The site on this Leptotrichiaceae ribonuclease P protein component poses a mixed chemical problem. Aliphatic and aromatic side chains on strands and loops lie among charged and polar groups, so a binder must cover greasy surface without stripping polar atoms of their partners.

Target sequence: METIKKSEVFSVIYNKGEKIHTKYTLIFKYIYTPTFGFVASKKIGNAVVRNRLKRIFREVVRLNMNKFSPYCAYVIVAKKTCSQDFETLKYEKIEKDILLGLKRHEKNFNKDNKNISKSHKK

Starting antibody Fv: VH: EVQLVQSGAEVKKPGESLKISCKGSGYNSDLLVVGWVRQMPGKGLEWMGLIYVELNKKEYSPSFQGQVTISADKSITTAYLQWSSLKASDTAMYYCARDGRSSSTGLDSWGQGTLVTVSS VL: DIVMTQTPLSSPVTLGQPASISCRSSQSLLLSNGNRSLSWLQQRPGQPPRLLIYEVSNRFSGVPDRFSGSGAGTDFTLKISRVEAEDVGVYYCMQRFQGQFTFGGGTKVEIK

Backbone model:
């Protein structure tokens, strides 16, 4: 799994990426070479909390690589709900949350490829 | 709705330079990823390469590496294809195409083409 | 290097009859997400190409349901159930791997 090395790449994905909202994360998706970024700001908690969340996110991606586009970069950002629920939050809950968000996003994209259909009809 | 508008037809002599353009217009003017495709007269489609516009990352087809330059100016949502020294064998239609926002569709928007004629 | 081989080169068809176009890849097109990156383009006379089918069998927005795609292994097929006059043109299969695309040689569909 390749991780984002340059702040410029991170900034572009953050500012221009498609947003996928889940209960525990905000996921940015951007057409680029496949690479991943994981973010937990200081508002989420101390370093132990942040590092645990980022480790969980990495593990979700590693074990579910086939659920991510091979043509996109992703940034996974912890929401405040991670901090609020931290004591009960485990890998499986975050995995389910992220995968559900990806599945919903894919369904919306399949419907939304009709944006081009609207222009073709006019 | 994104439209790709290419620069007009060109008639050139061997050895001359040329830079043709592909401009995105419409909602979300970001080009994201622009690819270039050559079609020689009466022939099929050939992949030349692409650019990730915002990050200026280029990936060339091996057949075109070193033969052309792909570039972009993100401030005007324009991608370019450029030759330093044209050959008669460069006579072709050149299309730009945008890689889709989702990535799963591939080349889902195409420019109208730029005809380049190189003859002595 | 992935090679995409299309047959036939030309497919004259009576109006209203079916057409079938084949494409074979020299390698597996299976991606990390379990999908195959195989698309079909249509190029009508004097026009740029346009996307018809992506990921083997998904019709792109605005594409009539008389167009269908299928595949098994490295063999892929585009079918037009009833050819209409507007379907005249050249059809290309296309694969995508990372930042590289490869096209088949094209199949001309024409009304006889």

Residues are numbered sequentially along each chain, not by an antibody scheme. All structures and effects here come from computation rather than experiment. Each step is compared with the baseline, the best design up to that point.

## Step 1: Light Leu31

In CDR-L1, light Leu31 rests against target Pro70 and Tyr71. What does Leu31→Ile do?

Result: Predicted affinity is lower, and leucine stays. The isoleucine holds no lasting contact, and light Asn33 leaves target Pro70, although light Asn35 picks up contacts with that loop. Branching nearer the backbone probably fits this spot less well.

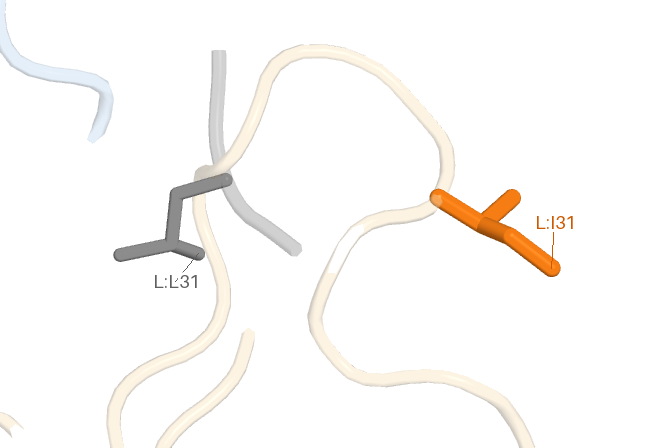
Light Leu31→Ile, with the old binder laid onto the new pose, shows the old side chain in gray and the new in orange, while target residues, blue in close-ups, are too distant to draw. Dashes in these pictures mark polar contacts in a single prediction; the discussion ignores those that don't recur across predictions.

## Step 2: Light Ser32 and Tyr54

Light Ser32 in CDR-L1 grazes target Asn66 and Pro70, while light Tyr54 in the framework hydrogen-bonds to target Asn113. What follows from Ser32→Pro with Tyr54→Arg?

Result: The predicted effect is negative, so the baseline stands. The variant cannot be placed reliably on the target. Proline may strain the loop, or arginine may substitute poorly for the phenol, but the two effects cannot be separated.

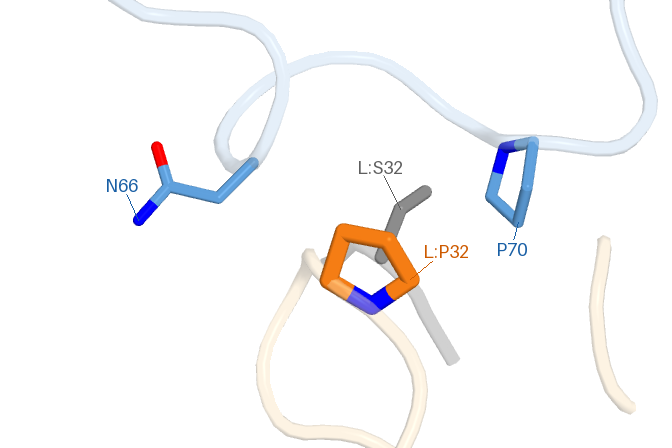
Light Ser32→Pro is shown with target Asn66 and Pro70.

## Step 3: Heavy Leu55 and Ser103

Heavy Leu55 in CDR-H2 nestles among target Glu8, Val9, Val12 and Tyr32. Heavy Ser103 in CDR-H3 touches target Ile31 and Tyr71 and hydrogen-bonds to Ser69. How do Leu55→Tyr and Ser103→Gly fare together?

Result: The pair brings a large predicted loss and is dropped. No trustworthy pose emerges. Tyrosine could crowd the leucine's niche, while glycine removes a hydroxyl and may loosen its loop; either could be responsible.

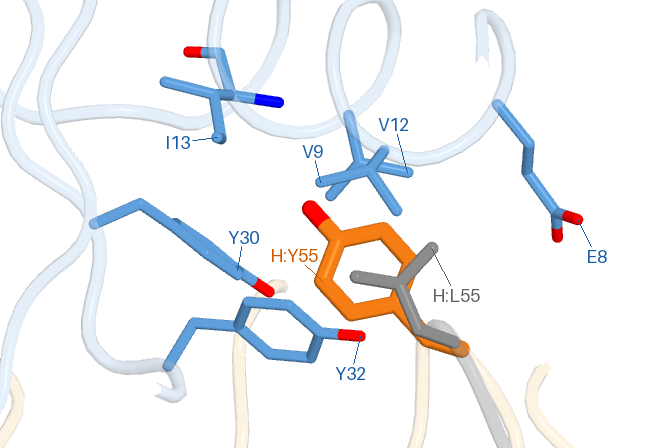
Heavy Leu55→Tyr, laid onto the earlier design's pose, appears among target Glu8, Val9, Val12 and Tyr32.

## Step 4: Heavy Gly100

Heavy Gly100 in CDR-H3 only brushes target Ile31. What is the effect of Gly100→Pro?

Result: The change is predicted to diminish binding sharply, and glycine remains. The new pose is too uncertain to read. Proline's ring may forbid a backbone shape that glycine allows.

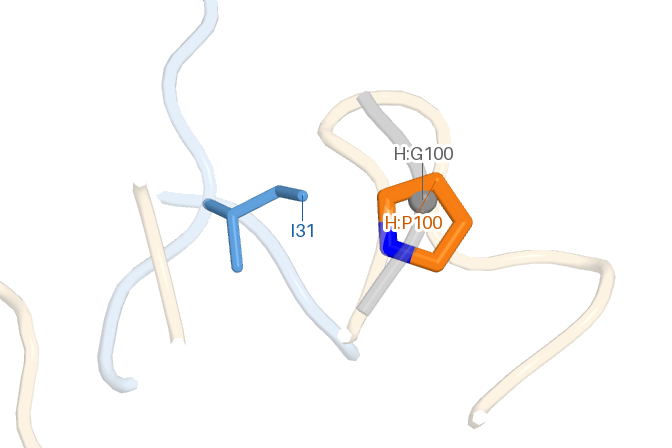
Heavy Gly100→Pro is drawn beside target Ile31.

## Step 5: Light Phe97

Light Phe97 in CDR-L3 has no persistent contact with the target. What happens with Phe97→Leu?

Result: Predicted affinity is higher, and light Leu97 joins the baseline. It has no persistent contact either, and light Ser61 stops resting on target Ser117. The contacts do not explain the gain.

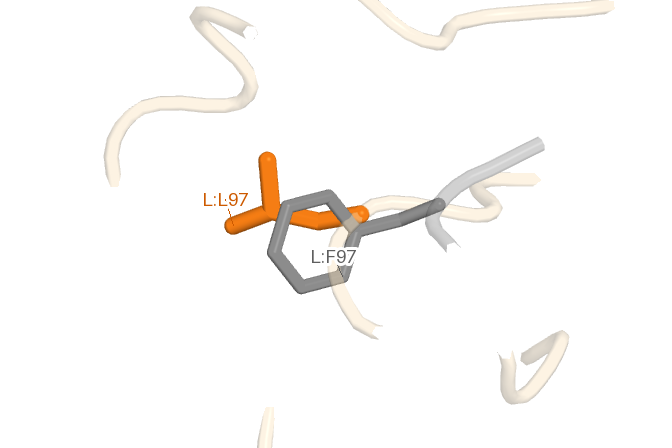
Light Phe97→Leu is shown with no target residue near enough to draw.

## Step 6: Heavy Leu32 and light Arg96

Heavy Leu32 in CDR-H1 lies against target Tyr30 and Ile31, and light Arg96 in CDR-L3 against target Tyr71. What comes of heavy Leu32→Pro with light Arg96→Gln?

Result: The pair is expected to enhance affinity, and both changes are carried forward. Proline keeps the leucine's partners, and light Gln96 makes a backbone hydrogen bond with target Tyr71.

The pose shifts: heavy Glu54 trades packing for a salt bridge with target Lys16, heavy Lys57 touches and hydrogen-bonds to target Thr33, and light Asn33 leaves target Pro70. Better seating of CDR-H2 may account for the gain, but neither change can take the credit alone.

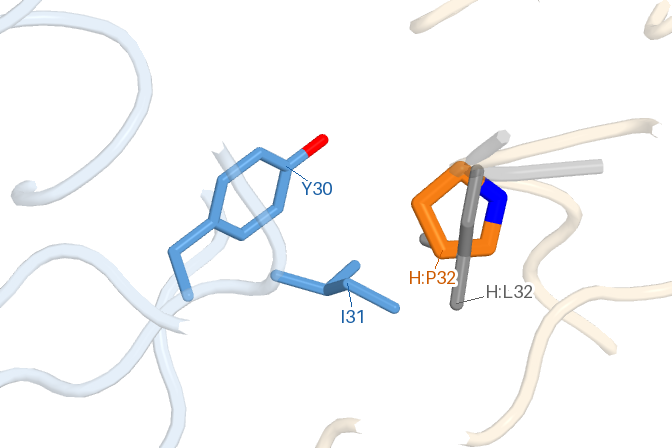
Heavy Leu32→Pro appears with target Tyr30 and Ile31.

## Step 7: Heavy Leu55

Heavy Leu55 still contacts target Glu8, Val9, Val12 and Tyr32. How does Leu55→Ile compare?

Result: This is a predicted loss, so leucine is retained. Isoleucine keeps the other partners but misses target Glu8. Heavy Glu54 loses its salt bridge, while target Thr33 loses its hydrogen bond with heavy Lys57 and its contact with heavy Tyr52. Since the side chains are isomers, shape probably matters here, perhaps by positioning the surrounding loop.

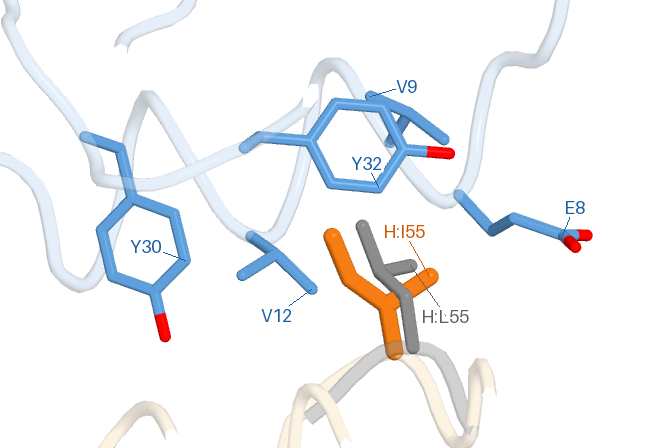
Heavy Leu55→Ile is shown among target Glu8, Val9, Val12, Tyr30 and Tyr32.

## Step 8: Heavy Ser103

In the current baseline, heavy Ser103 sits against target Phe109. What does Ser103→Arg do?

Result: The change is predicted to boost binding and enters the baseline. Arginine keeps the contact with target Phe109, forms salt bridges with target Glu18 and Asp112, and makes a backbone hydrogen bond with target Asn113. Heavy Thr105 now also meets Asn113, and light Asn58 touches and hydrogen-bonds to target Lys114. Arginine likely suits this spot because its long side chain can lie against an aromatic ring while carrying positive charge to the carboxylates.

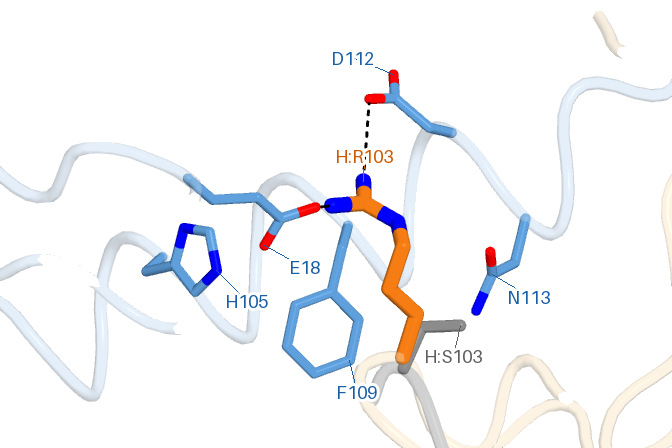
Heavy Ser103→Arg is drawn with target Glu18, Phe109, Asp112 and Asn113.

## Step 9: Heavy Arg103

Heavy Arg103 engages target Glu18, Phe109, Asp112 and Asn113. What is the effect of Arg103→Asn?

Result: The predicted effect is negative, and arginine stays. Asparagine keeps only target Phe109; heavy Thr105 loses its contact, and light Asn58 and Ser61 lose hydrogen bonds. Like serine, asparagine seems to lack the reach and charge that the acidic residues call for.

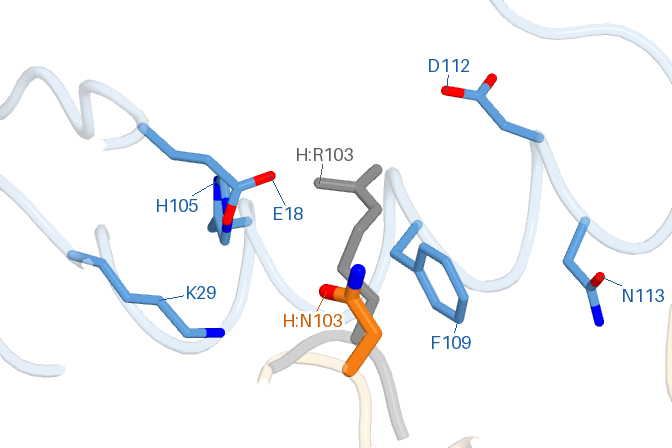
Heavy Arg103→Asn appears near target Glu18, Lys29, Phe109, Asp112 and Asn113.

## Step 10: Heavy Asp99

Heavy Asp99 in CDR-H3 lies against target Ile31. How does Asp99→Leu fare?

Result: Predicted affinity is far lower, and the change is discarded. Leucine scarcely reaches target Ile31, and the pose moves. Light Leu31 and Asn33 gain target Pro70, but heavy Pro32 loses target Tyr30, heavy Arg101 loses target Tyr71, and heavy Lys57 loses its hydrogen bond. Aspartate may support the shape of CDR-H3, so a hydrophobic neighbour need not call for a hydrophobic replacement.

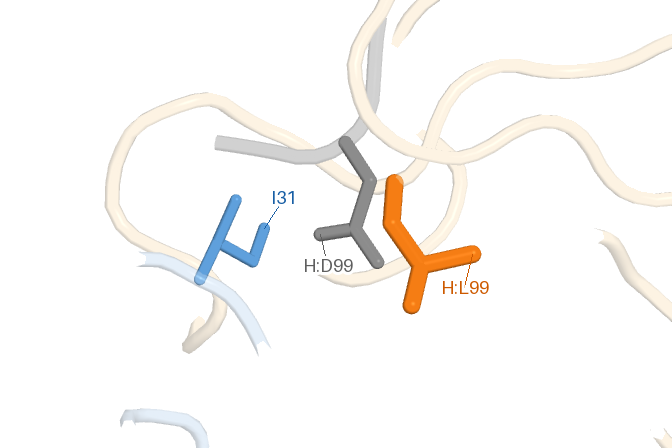
Heavy Asp99→Leu is shown next to target Ile31.

## Step 11: Light Tyr54 and Ser61

Light Tyr54 now leans on target Asn113. Light Ser61 in CDR-L2 shares a backbone-to-backbone hydrogen bond with that residue and touches target Asn115. What follows from Tyr54→Asn with Ser61→Gln?

Result: The pair is expected to reduce affinity and is not kept. The asparagine makes no stable contact, and the glutamine only skims target Ile116 and Ser117. Heavy Arg103 loses its bonds to target Asp112 and Asn113, and heavy Thr105 also leaves Asn113. The light chain may help hold this target segment against CDR-H3, though either change could be the cause.

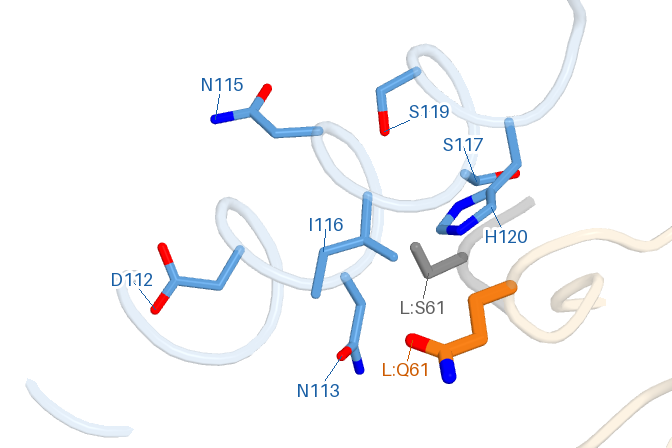
Light Ser61→Gln is drawn with target Asn113, Asn115, Ile116 and Ser117.

## Step 12: Heavy Arg103 and light Leu97

Heavy Arg103 bridges target Glu18 and Asp112 and contacts Phe109 and Asn113, while light Leu97 just grazes target Tyr71. What do heavy Arg103→Ser and light Leu97→Phe do together?

Result: The predicted effect is strongly negative, leaving the baseline unchanged. Serine retains only target Phe109, and neighbouring contacts with target Asn113 and Lys114 disappear. Phenylalanine grazes target Tyr71 as leucine does. Steps 5 and 8 suggest that both reversals contribute, although the contacts account only for the serine.

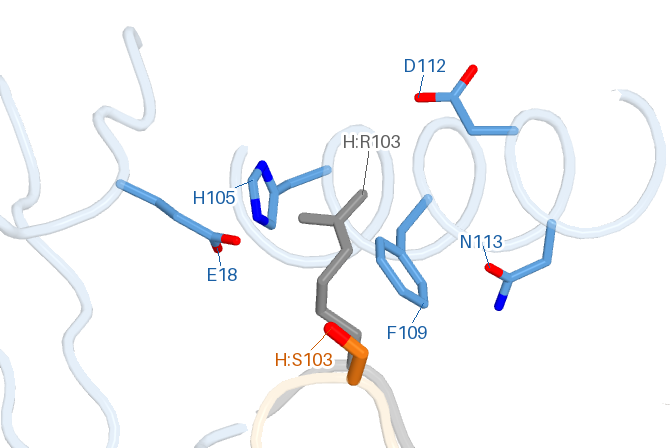
Heavy Arg103→Ser appears with target Glu18, Phe109, Asp112 and Asn113.

## Step 13: Heavy Tyr52

Heavy Tyr52 in CDR-H2 covers target Ile31, Tyr32 and Thr33. What happens with Tyr52→Arg?

Result: A predicted loss follows, so tyrosine remains. Arginine touches only target Tyr32, and heavy Lys57 lets go of target Tyr32 and Thr33, although light Leu31 gains target Pro70. A broad ring probably covers this largely nonpolar patch better, and a new positive charge may repel heavy Lys57.

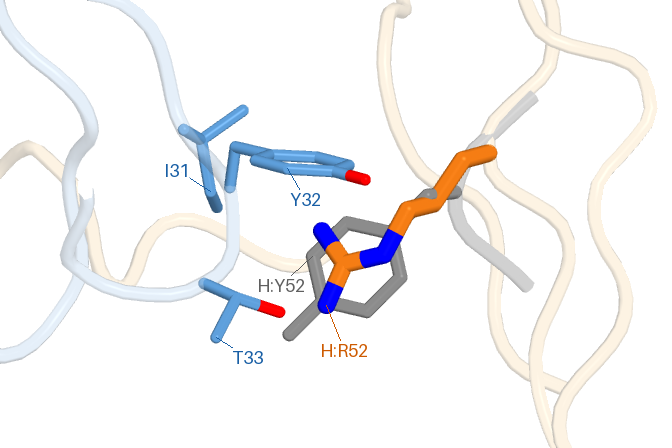
Heavy Tyr52→Arg is shown against target Ile31, Tyr32 and Thr33.

## Step 14: Heavy Arg103 and Thr105

In CDR-H3, heavy Arg103 contacts target Glu18, Phe109, Asp112 and Asn113, and heavy Thr105 also touches Asn113. What comes of Arg103→Ser with Thr105→Val?

Result: The pair is predicted to diminish binding greatly and is set aside. Serine again keeps only target Phe109, and valine finds no steady partner. Heavy Pro32, light Tyr54 and light Asn58 lose contacts, while light Leu31 gains target Pro70. The missing salt bridges probably matter; the cost of replacing threonine's hydroxyl with a methyl is not isolated.

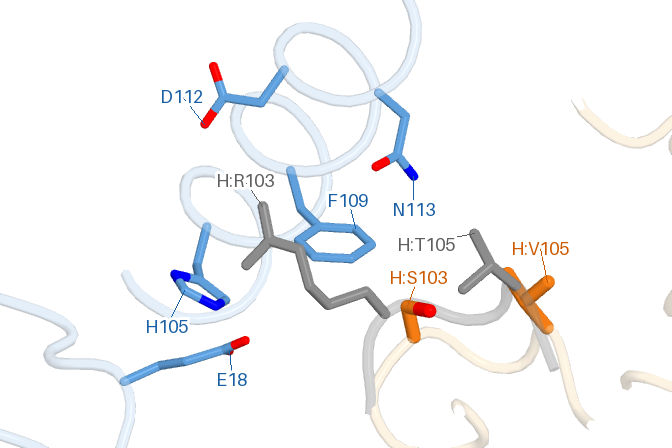
Heavy Arg103→Ser and Thr105→Val are drawn with target Glu18, Phe109, Asp112 and Asn113.

## What this target wants

The best design carries heavy Leu32→Pro and Ser103→Arg with light Arg96→Gln and Phe97→Leu. Its predicted affinity is far higher than that of the starting Fv, and its interface is modelled with confidence.

Final sequence: VH: EVQLVQSGAEVKKPGESLKISCKGSGYNSDLPVVGWVRQMPGKGLEWMGLIYVELNKKEYSPSFQGQVTISADKSITTAYLQWSSLKASDTAMYYCARDGRSRSTGLDSWGQGTLVTVSS VL: DIVMTQTPLSSPVTLGQPASISCRSSQSLLLSNGNRSLSWLQQRPGQPPRLLIYEVSNRFSGVPDRFSGSGAGTDFTLKISRVEAEDVGVYYCMQQLQGQFTFGGGTKVEIK

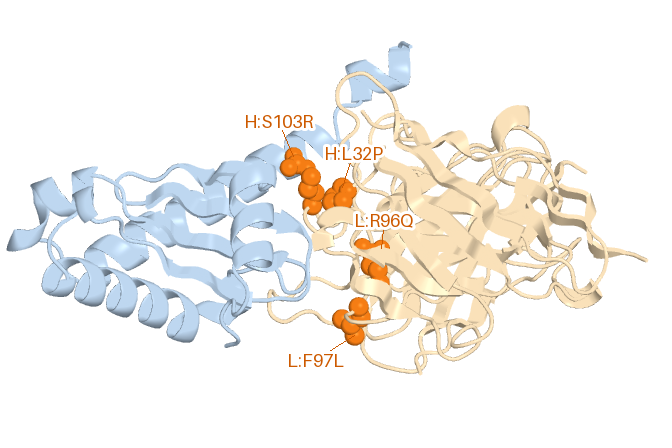
The final complex shows the target in pale blue and the binder in pale orange, with side chains that differ from the start as orange spheres.

The predictions favor close-fitting aromatic and aliphatic side chains over target Tyr30 to Thr33 and the nearby helix: tyrosine at heavy 52 and leucine at heavy 55, supported by heavy Glu54 and Lys57 as partners for target Lys16 and Thr33. At heavy 103 they favor a long, positive side chain that reaches target Glu18 and Asp112 while touching Phe109.

On the light chain, they favor Leu31 against target Tyr71, the pair Tyr54 and Ser61 at target Asn113, and leucine over phenylalanine at 97. Heavy Pro32 and light Gln96 are supported only as a pair.

The predictions argue against short neutral residues at heavy 103, arginine at heavy 52, isoleucine at heavy 55 or light 31, and especially leucine for heavy Asp99 or proline for heavy Gly100, where modest contacts may conceal a role in shaping the loop.